Designing a minibinder against an adenine-specific DNA methyltransferase

How do you hold on to a surface where greasy side chains sit right beside charged ones? The greasy ones gain from being covered, while the charged ones need water or a polar partner. That was the problem posed by our target, an adenine-specific DNA methyltransferase from the Terrabacteria group, or possibly one domain of it. Every structure and outcome here was computed, and none was measured in an assay.

The target: MCKETKIKLGKRIKYLRERNNISVKELSEKSGISKSHLIRIEKGLVNSALFTVAKISIALKVKLHELFDL

The starting binder, 94 residues long: SLSPEEQRILDQVFKDLRAIAKEGRRTGDKVEAARKFRAALKKFKRDIEGVSPEEVTLAKALIDAAEVLVKALEAGEDTEKVRALYAIFQNVDS

Co-folded model of the target and the binder:
Amino acid sequence: MCKETKIKLGKRIKYLRERNNISVKELSEKSGISKSHLIRIEKGLVNSALFTVAKISIALKVKLHELFDL
Amino acid sequence: SLSPEEQRILDQVFKDLRAIAKEGRRTGDKVEAARKFRAALKKFKRDIEGVSPEEVTLAKALIDAAEVLVKALEAGEDTEKVRALYAIFQNVDS
Repeated sequence: MCKETKIKLGKRIKYLRERNNISVKELSEKSGISKSHLIRIEKGLVNSALFTVAKISIALKVKLHELFDL
Repeated sequence: SLSPEEQRILDQVFKDLRAIAKEGRRTGDKVEAARKFRAALKKFKRDIEGVSPEEVTLAKALIDAAEVLVKALEAGEDTEKVRALYAIFQNVDS
């Protein structure tokens, strides 16, 4: 996944998290993903694994493919 | 947390879908990749039929996303969304 796409994915996740009025800590608790990893994902600093994005989508109550409506 | 049943299904989904995605990238044959994805998804849908829905929530999310990808590849779509979905199936680390 290219750098620009990782940044857009991170911004999309942050937008959906904030729209749900939940903190990074709350998303961490709901998804089982560490806060530090979520922060790096939202900043577009890492390649996200399939399970990671799927867990985020479940925690945010969106379909997995909707995370990619960039 | 994953149930033992969901983990077993996910291990197989990972193995199969990743192999299909990597071969499709190697050959460039997206139509064949979509055909293979569809066949694999038919099997995984059968595998989860006997399991309570809450025990396979992650597997269902992955299957749903793969179905969206299959339809897009069959249609010849080459959007940023489609490329990102295809790439995420190639990058299958937990």

At the start, the binder's first and third helices covered the target's Leu50 and Phe51, with the third extending along Ile58 and Leu64. The fourth helix lay against the target's Phe68 and formed salt bridges to Lys8 and Asp69.

Round one, A61L, was predicted to hurt binding badly. The binder's Ala61, in the third helix, had rested against the target's Ile58. With leucine there was no reliable pose to inspect, though a lack of room is a plausible cause.

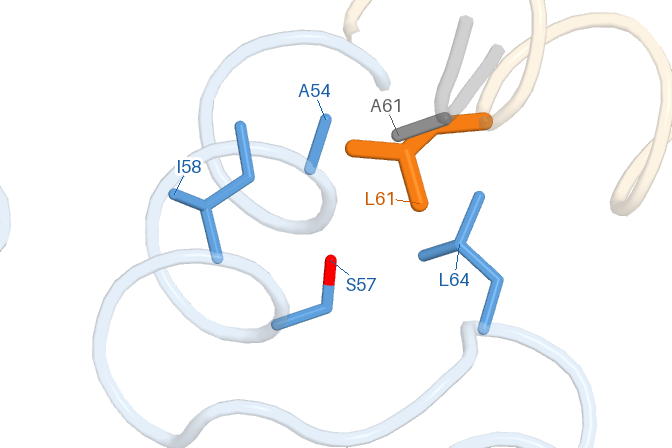
A61L near the target's Ala54, Ser57, Ile58 and Leu64, with the old side chain gray, the new one orange and target residues blue. Throughout, dashed lines are the polar contacts of just the one model drawn; the text counts only contacts that most of the models share.

Round two, A84R, gave a binder predicted to be far looser than the starting design. Ala84, in the fourth helix, had touched the target's Phe68, whereas arginine reached Leu70. The pose shifted, and the binder's Glu80 lost its hydrogen bond to the target's Thr5. The long, charged side chain probably did not fit the alanine's space.

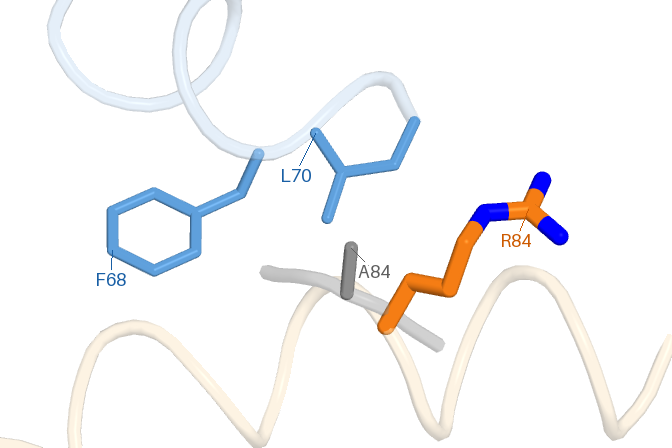
A84R with the target's Phe68 and Leu70, the old binder laid onto the new pose.

In round three, with E55K and I88A, the modelled interaction gained strength, and this became the best design so far. Position 55, in the third helix, had no lasting target contact with either charge. In the fourth helix, Ile88 had touched the target's Ala49, Leu50, Val53 and Phe68, while alanine kept only Phe68. These contacts did not explain the gain, and neither mutation could take the credit alone.

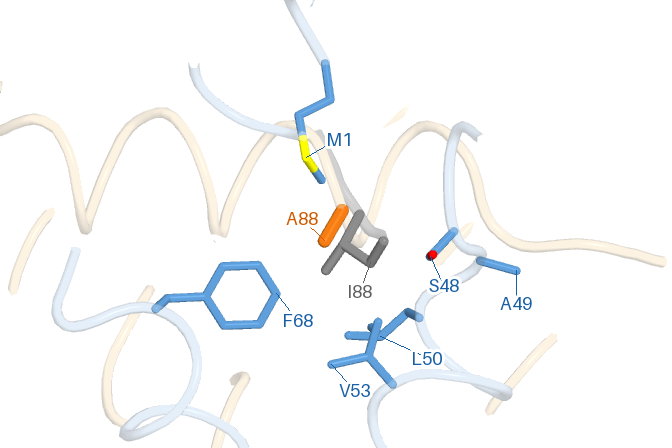
I88A with the target's Ala49, Leu50, Val53 and Phe68.

Round four paired K81M with L85I, both in the fourth helix, and was predicted to harm binding severely. Lys81 had made a hydrogen bond to the target's His65 and a salt bridge to Asp69. Methionine could offer neither and touched only Phe68, as did both residues at position 85. The lost polar bonds were the likelier cause, but the mutations were not separated.

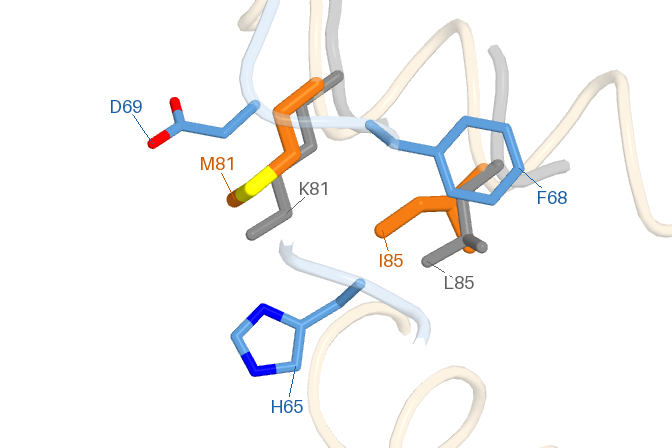
K81M and L85I with the target's His65, Phe68 and Asp69.

Round five, A84F with F89M, left the binder much looser, by prediction, than the best design so far. The new ring at 84 reached beyond the target's Phe68 to Met1 and Thr5. Further along that helix, Phe89 had leaned on the target's Leu50, which methionine only grazed. Either change could have been responsible.

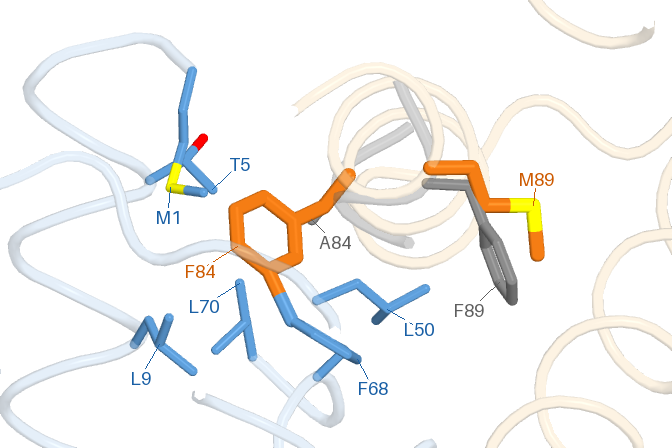
A84F and F89M with the target's Met1, Thr5, Leu50 and Phe68.

Round six took A84F alone, and the computed interaction lost a great deal of strength. The ring touched the target's Thr5, Phe68 and Leu70, but the binder's Glu80 no longer packed against Lys8 and Leu70. A charged and an aromatic replacement had now both fared badly at 84, which pointed to size as the trouble.

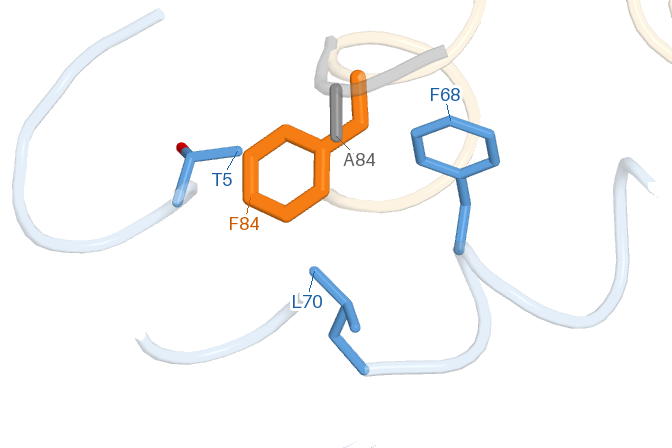
A84F with the target's Thr5, Phe68 and Leu70.

Round seven, A88G, seemed not to matter for predicted binding. Glycine gave up the alanine's contact with the target's Phe68 and just brushed Leu50, so that methyl group apparently contributed little. Alanine stayed.

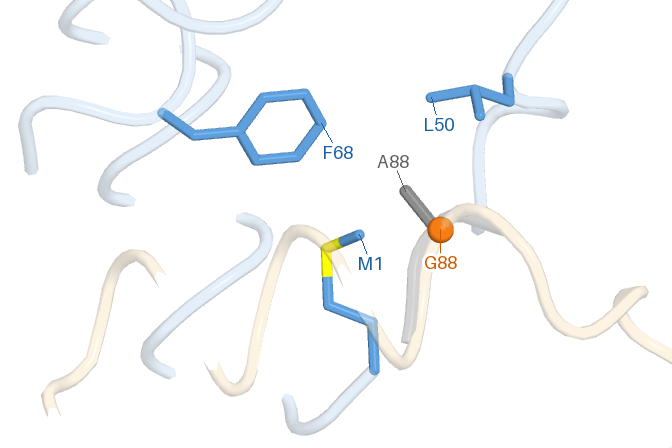
A88G with the target's Met1, Leu50 and Phe68.

Round eight, A88Y, was expected to be on par with the best design so far. Tyrosine added contacts with the target's Leu50, Val53 and Leu64, plus a hydrogen bond to the Leu50 backbone. Position 88 evidently had room for a ring, but the extra contacts bought no clear gain, and alanine again stayed.

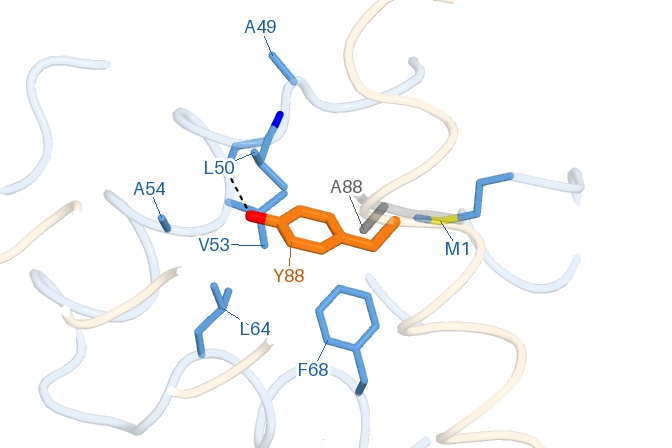
A88Y with the target's Leu50, Val53, Leu64 and Phe68.

With F14P in round nine, the modelled interaction grew stronger, and the mutation was carried forward. Proline, in the first helix, touched the target's Phe51 as the phenylalanine had, and the binder's Leu62 regained a contact with that ring which it had lost in round three. Proline usually strains a helix, so this was surprising. Perhaps the change let the helices settle differently around Phe51.

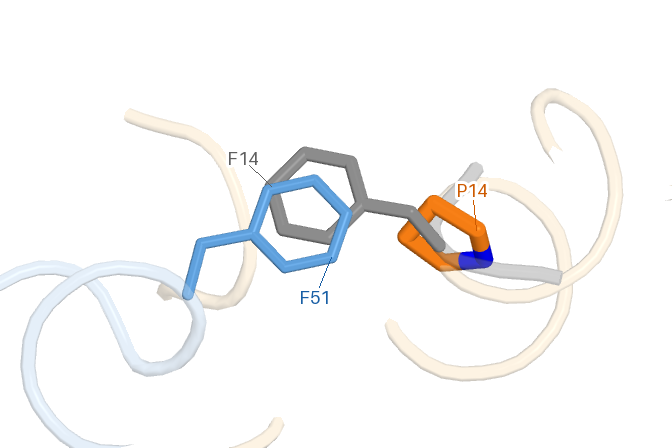
F14P with the target's Phe51.

Round ten, A65Y with E80Q, was predicted to damage binding heavily. In the third helix, Ala65 had touched the target's Leu64, and tyrosine spread onto His65 and Phe68 as well, while the binder's Lys81 lost its hold on both. Neutral Gln80 lost the salt bridge to the target's Lys8 and made no lasting contact. Tyrosine may have crowded out the lysine, but the blame could not be divided.

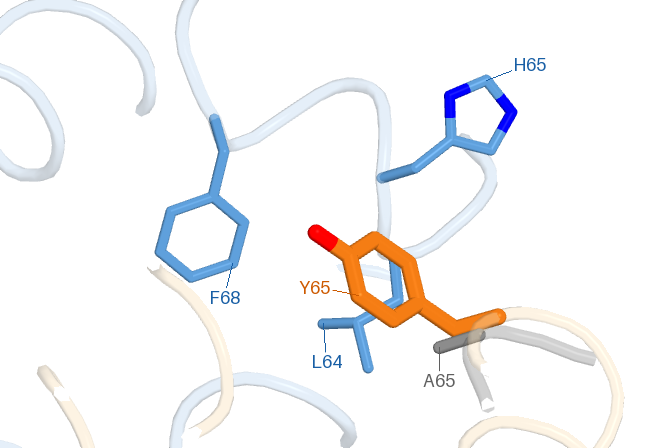
A65Y with the target's Leu64, His65 and Phe68.

Round eleven, E77D, left predicted affinity about level and was not kept. This binder loop position had no regular contact with the target either way, and the shorter side chain carried the same charge.

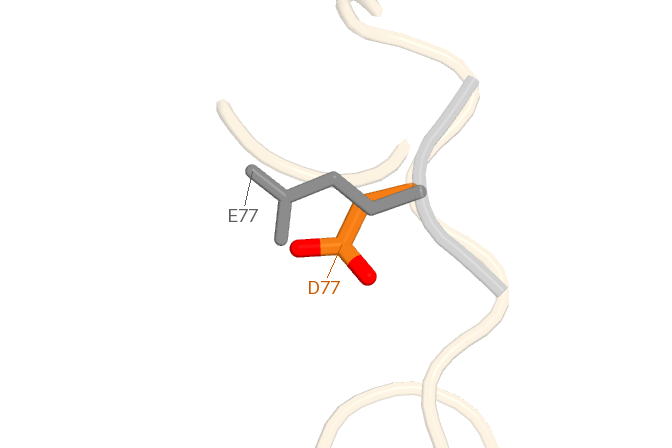
E77D, with no target residue close enough to draw.

In round twelve, with K30R, the computed interaction kept its strength. One positive residue replaced another in the second helix, neither engaged the target, and lysine remained.

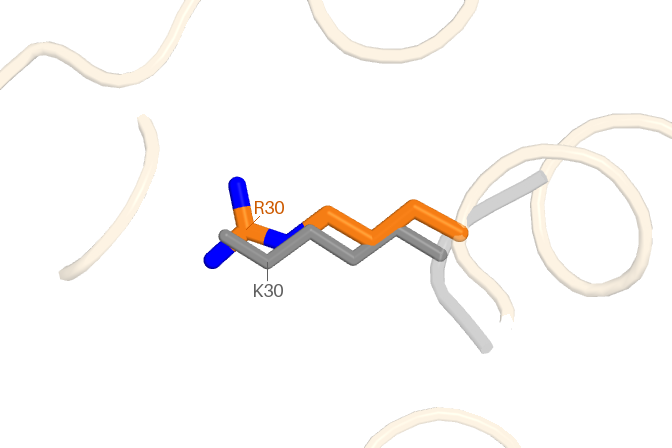
K30R, with no target residue near enough to show.

Round thirteen combined A61H with A84F and was predicted to hurt binding greatly. Histidine pressed on the target's Ile58, which alanine by now only skimmed. Phe84 spread from the target's Phe68 to Thr5, Lys8 and Leu70, and the binder's Lys81 lost its hydrogen bond to His65. Since A84F had been costly by itself, this said little about histidine.

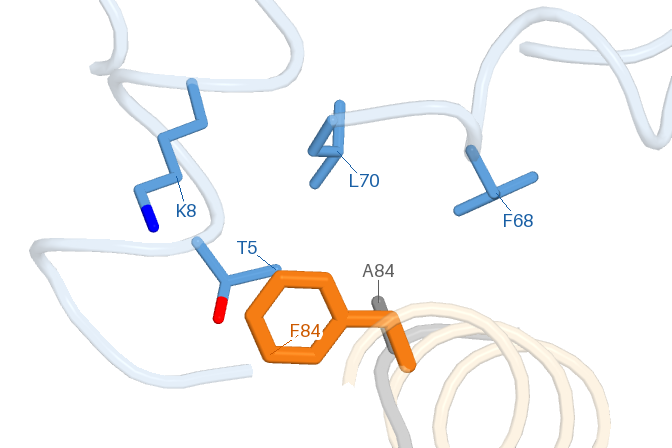
A84F with the target's Thr5, Lys8, Phe68 and Leu70.

Round fourteen returned to A88G, now with Pro14 present, and the binder was expected to be about as tight as the best design so far. Glycine again lost the target's Phe68. Elsewhere, the binder's Glu80 hydrogen-bonded to Thr5 and its Leu85 touched His65, to no net benefit, so alanine was retained.

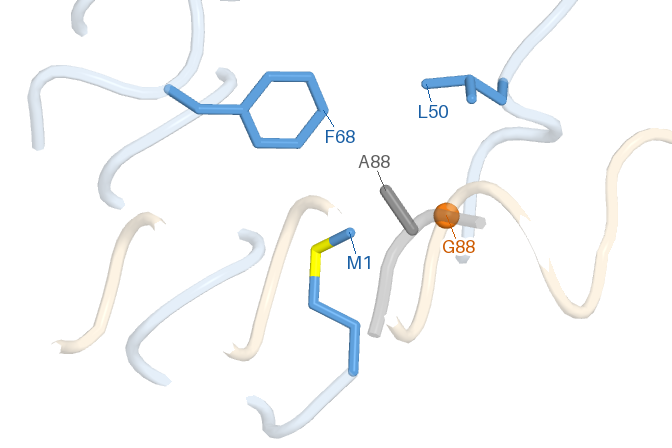
A88G beside the target's Met1, Leu50 and Phe68.

Round fifteen tried F89M alone, and the modelled interaction weakened. Methionine still lay against the target's Leu50, and new contacts appeared, including a backbone hydrogen bond from the binder's Ala88 to Leu50. The contacts did not account for the loss, though a rigid ring may cover that leucine better than a flexible chain.

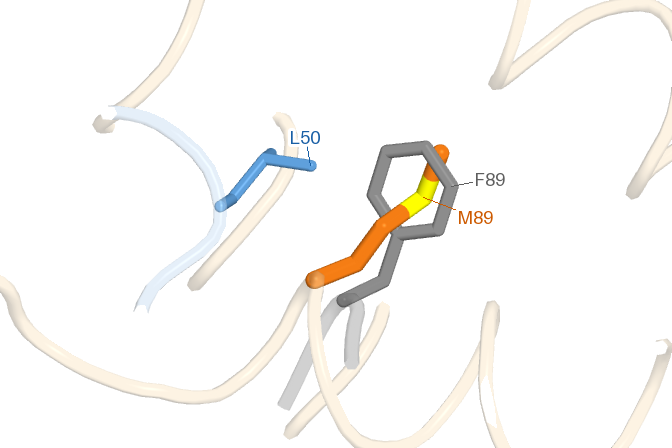
F89M with the target's Leu50.

Round sixteen, K45G, was predicted to help binding and gave a new best design so far. Neither residue at this second-helix position had a steady target contact, so the effect was presumably indirect. The binder's Leu17 took over from Pro14 against the target's Phe51, its Leu62 replaced Leu58 against Ala54, and its Ala61 settled back onto Ile58.

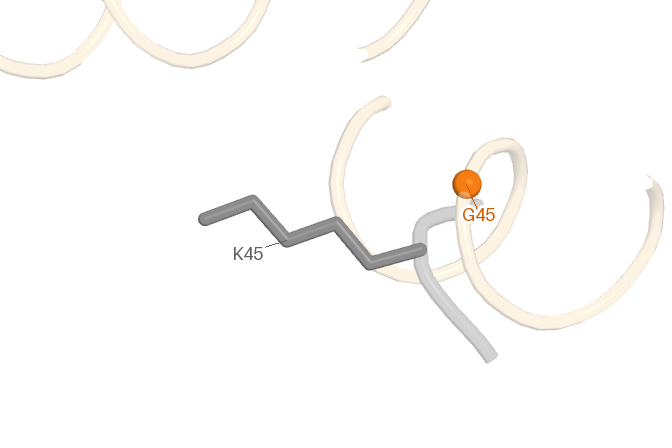
K45G, with the old binder laid onto the new pose and no target residue close enough to draw.

Round seventeen, E80R, left predicted affinity about unchanged and was not adopted. The salt bridge to the target's Lys8 gave way to like charges side by side. Arginine still packed against Lys8 and Leu70, however, and hydrogen-bonded to the Leu70 backbone, which may have compensated.

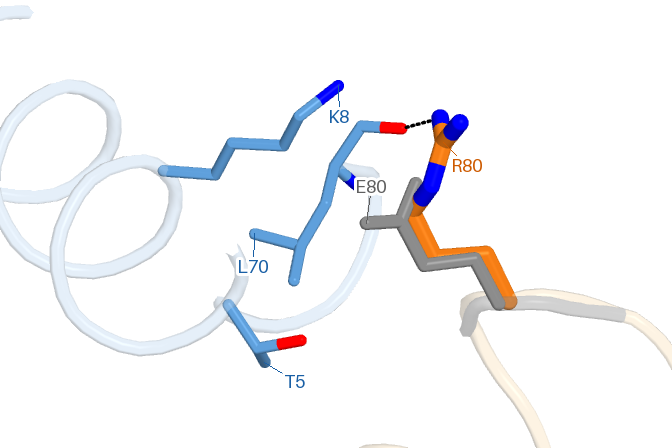
E80R with the target's Thr5, Lys8 and Leu70.

The best design overall therefore carried F14P, K45G, E55K and I88A. It was predicted to bind far better than the starting design, with a confidently modelled interface.

Its sequence: SLSPEEQRILDQVPKDLRAIAKEGRRTGDKVEAARKFRAALKKFGRDIEGVSPEKVTLAKALIDAAEVLVKALEAGEDTEKVRALYAAFQNVDS

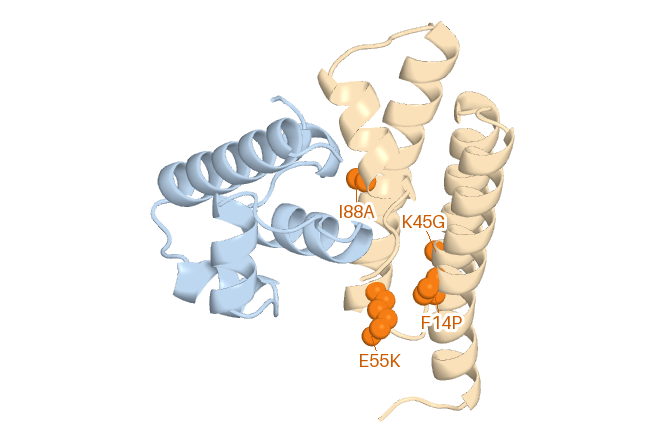
The final complex, with the target pale blue, the binder pale orange and the side chains that differ from the start as orange spheres.

So what did this target want? The predictions favored hydrophobic cover for its Leu50, Phe51 and Ala54, supplied by the binder's Leu17, Leu58, Leu62 and Phe89, with phenylalanine preferred over methionine at 89. They favored alanine at binder position 84, against the target's Phe68, and at 61, against Ile58. On less direct evidence, they also favored a small residue at 65, beside the target's Leu64, and lysine at 81, bonding to its His65 and Asp69.

Binder position 80 accepted glutamate or arginine, both of which reached the target's Lys8 and Leu70, and position 88 accepted glycine, alanine or tyrosine. The changes to avoid, by these predictions, were added bulk at 61 or 84 and, more tentatively, anything that cost Lys81 its polar partners. Touching more of the target was no guarantee of tighter predicted binding.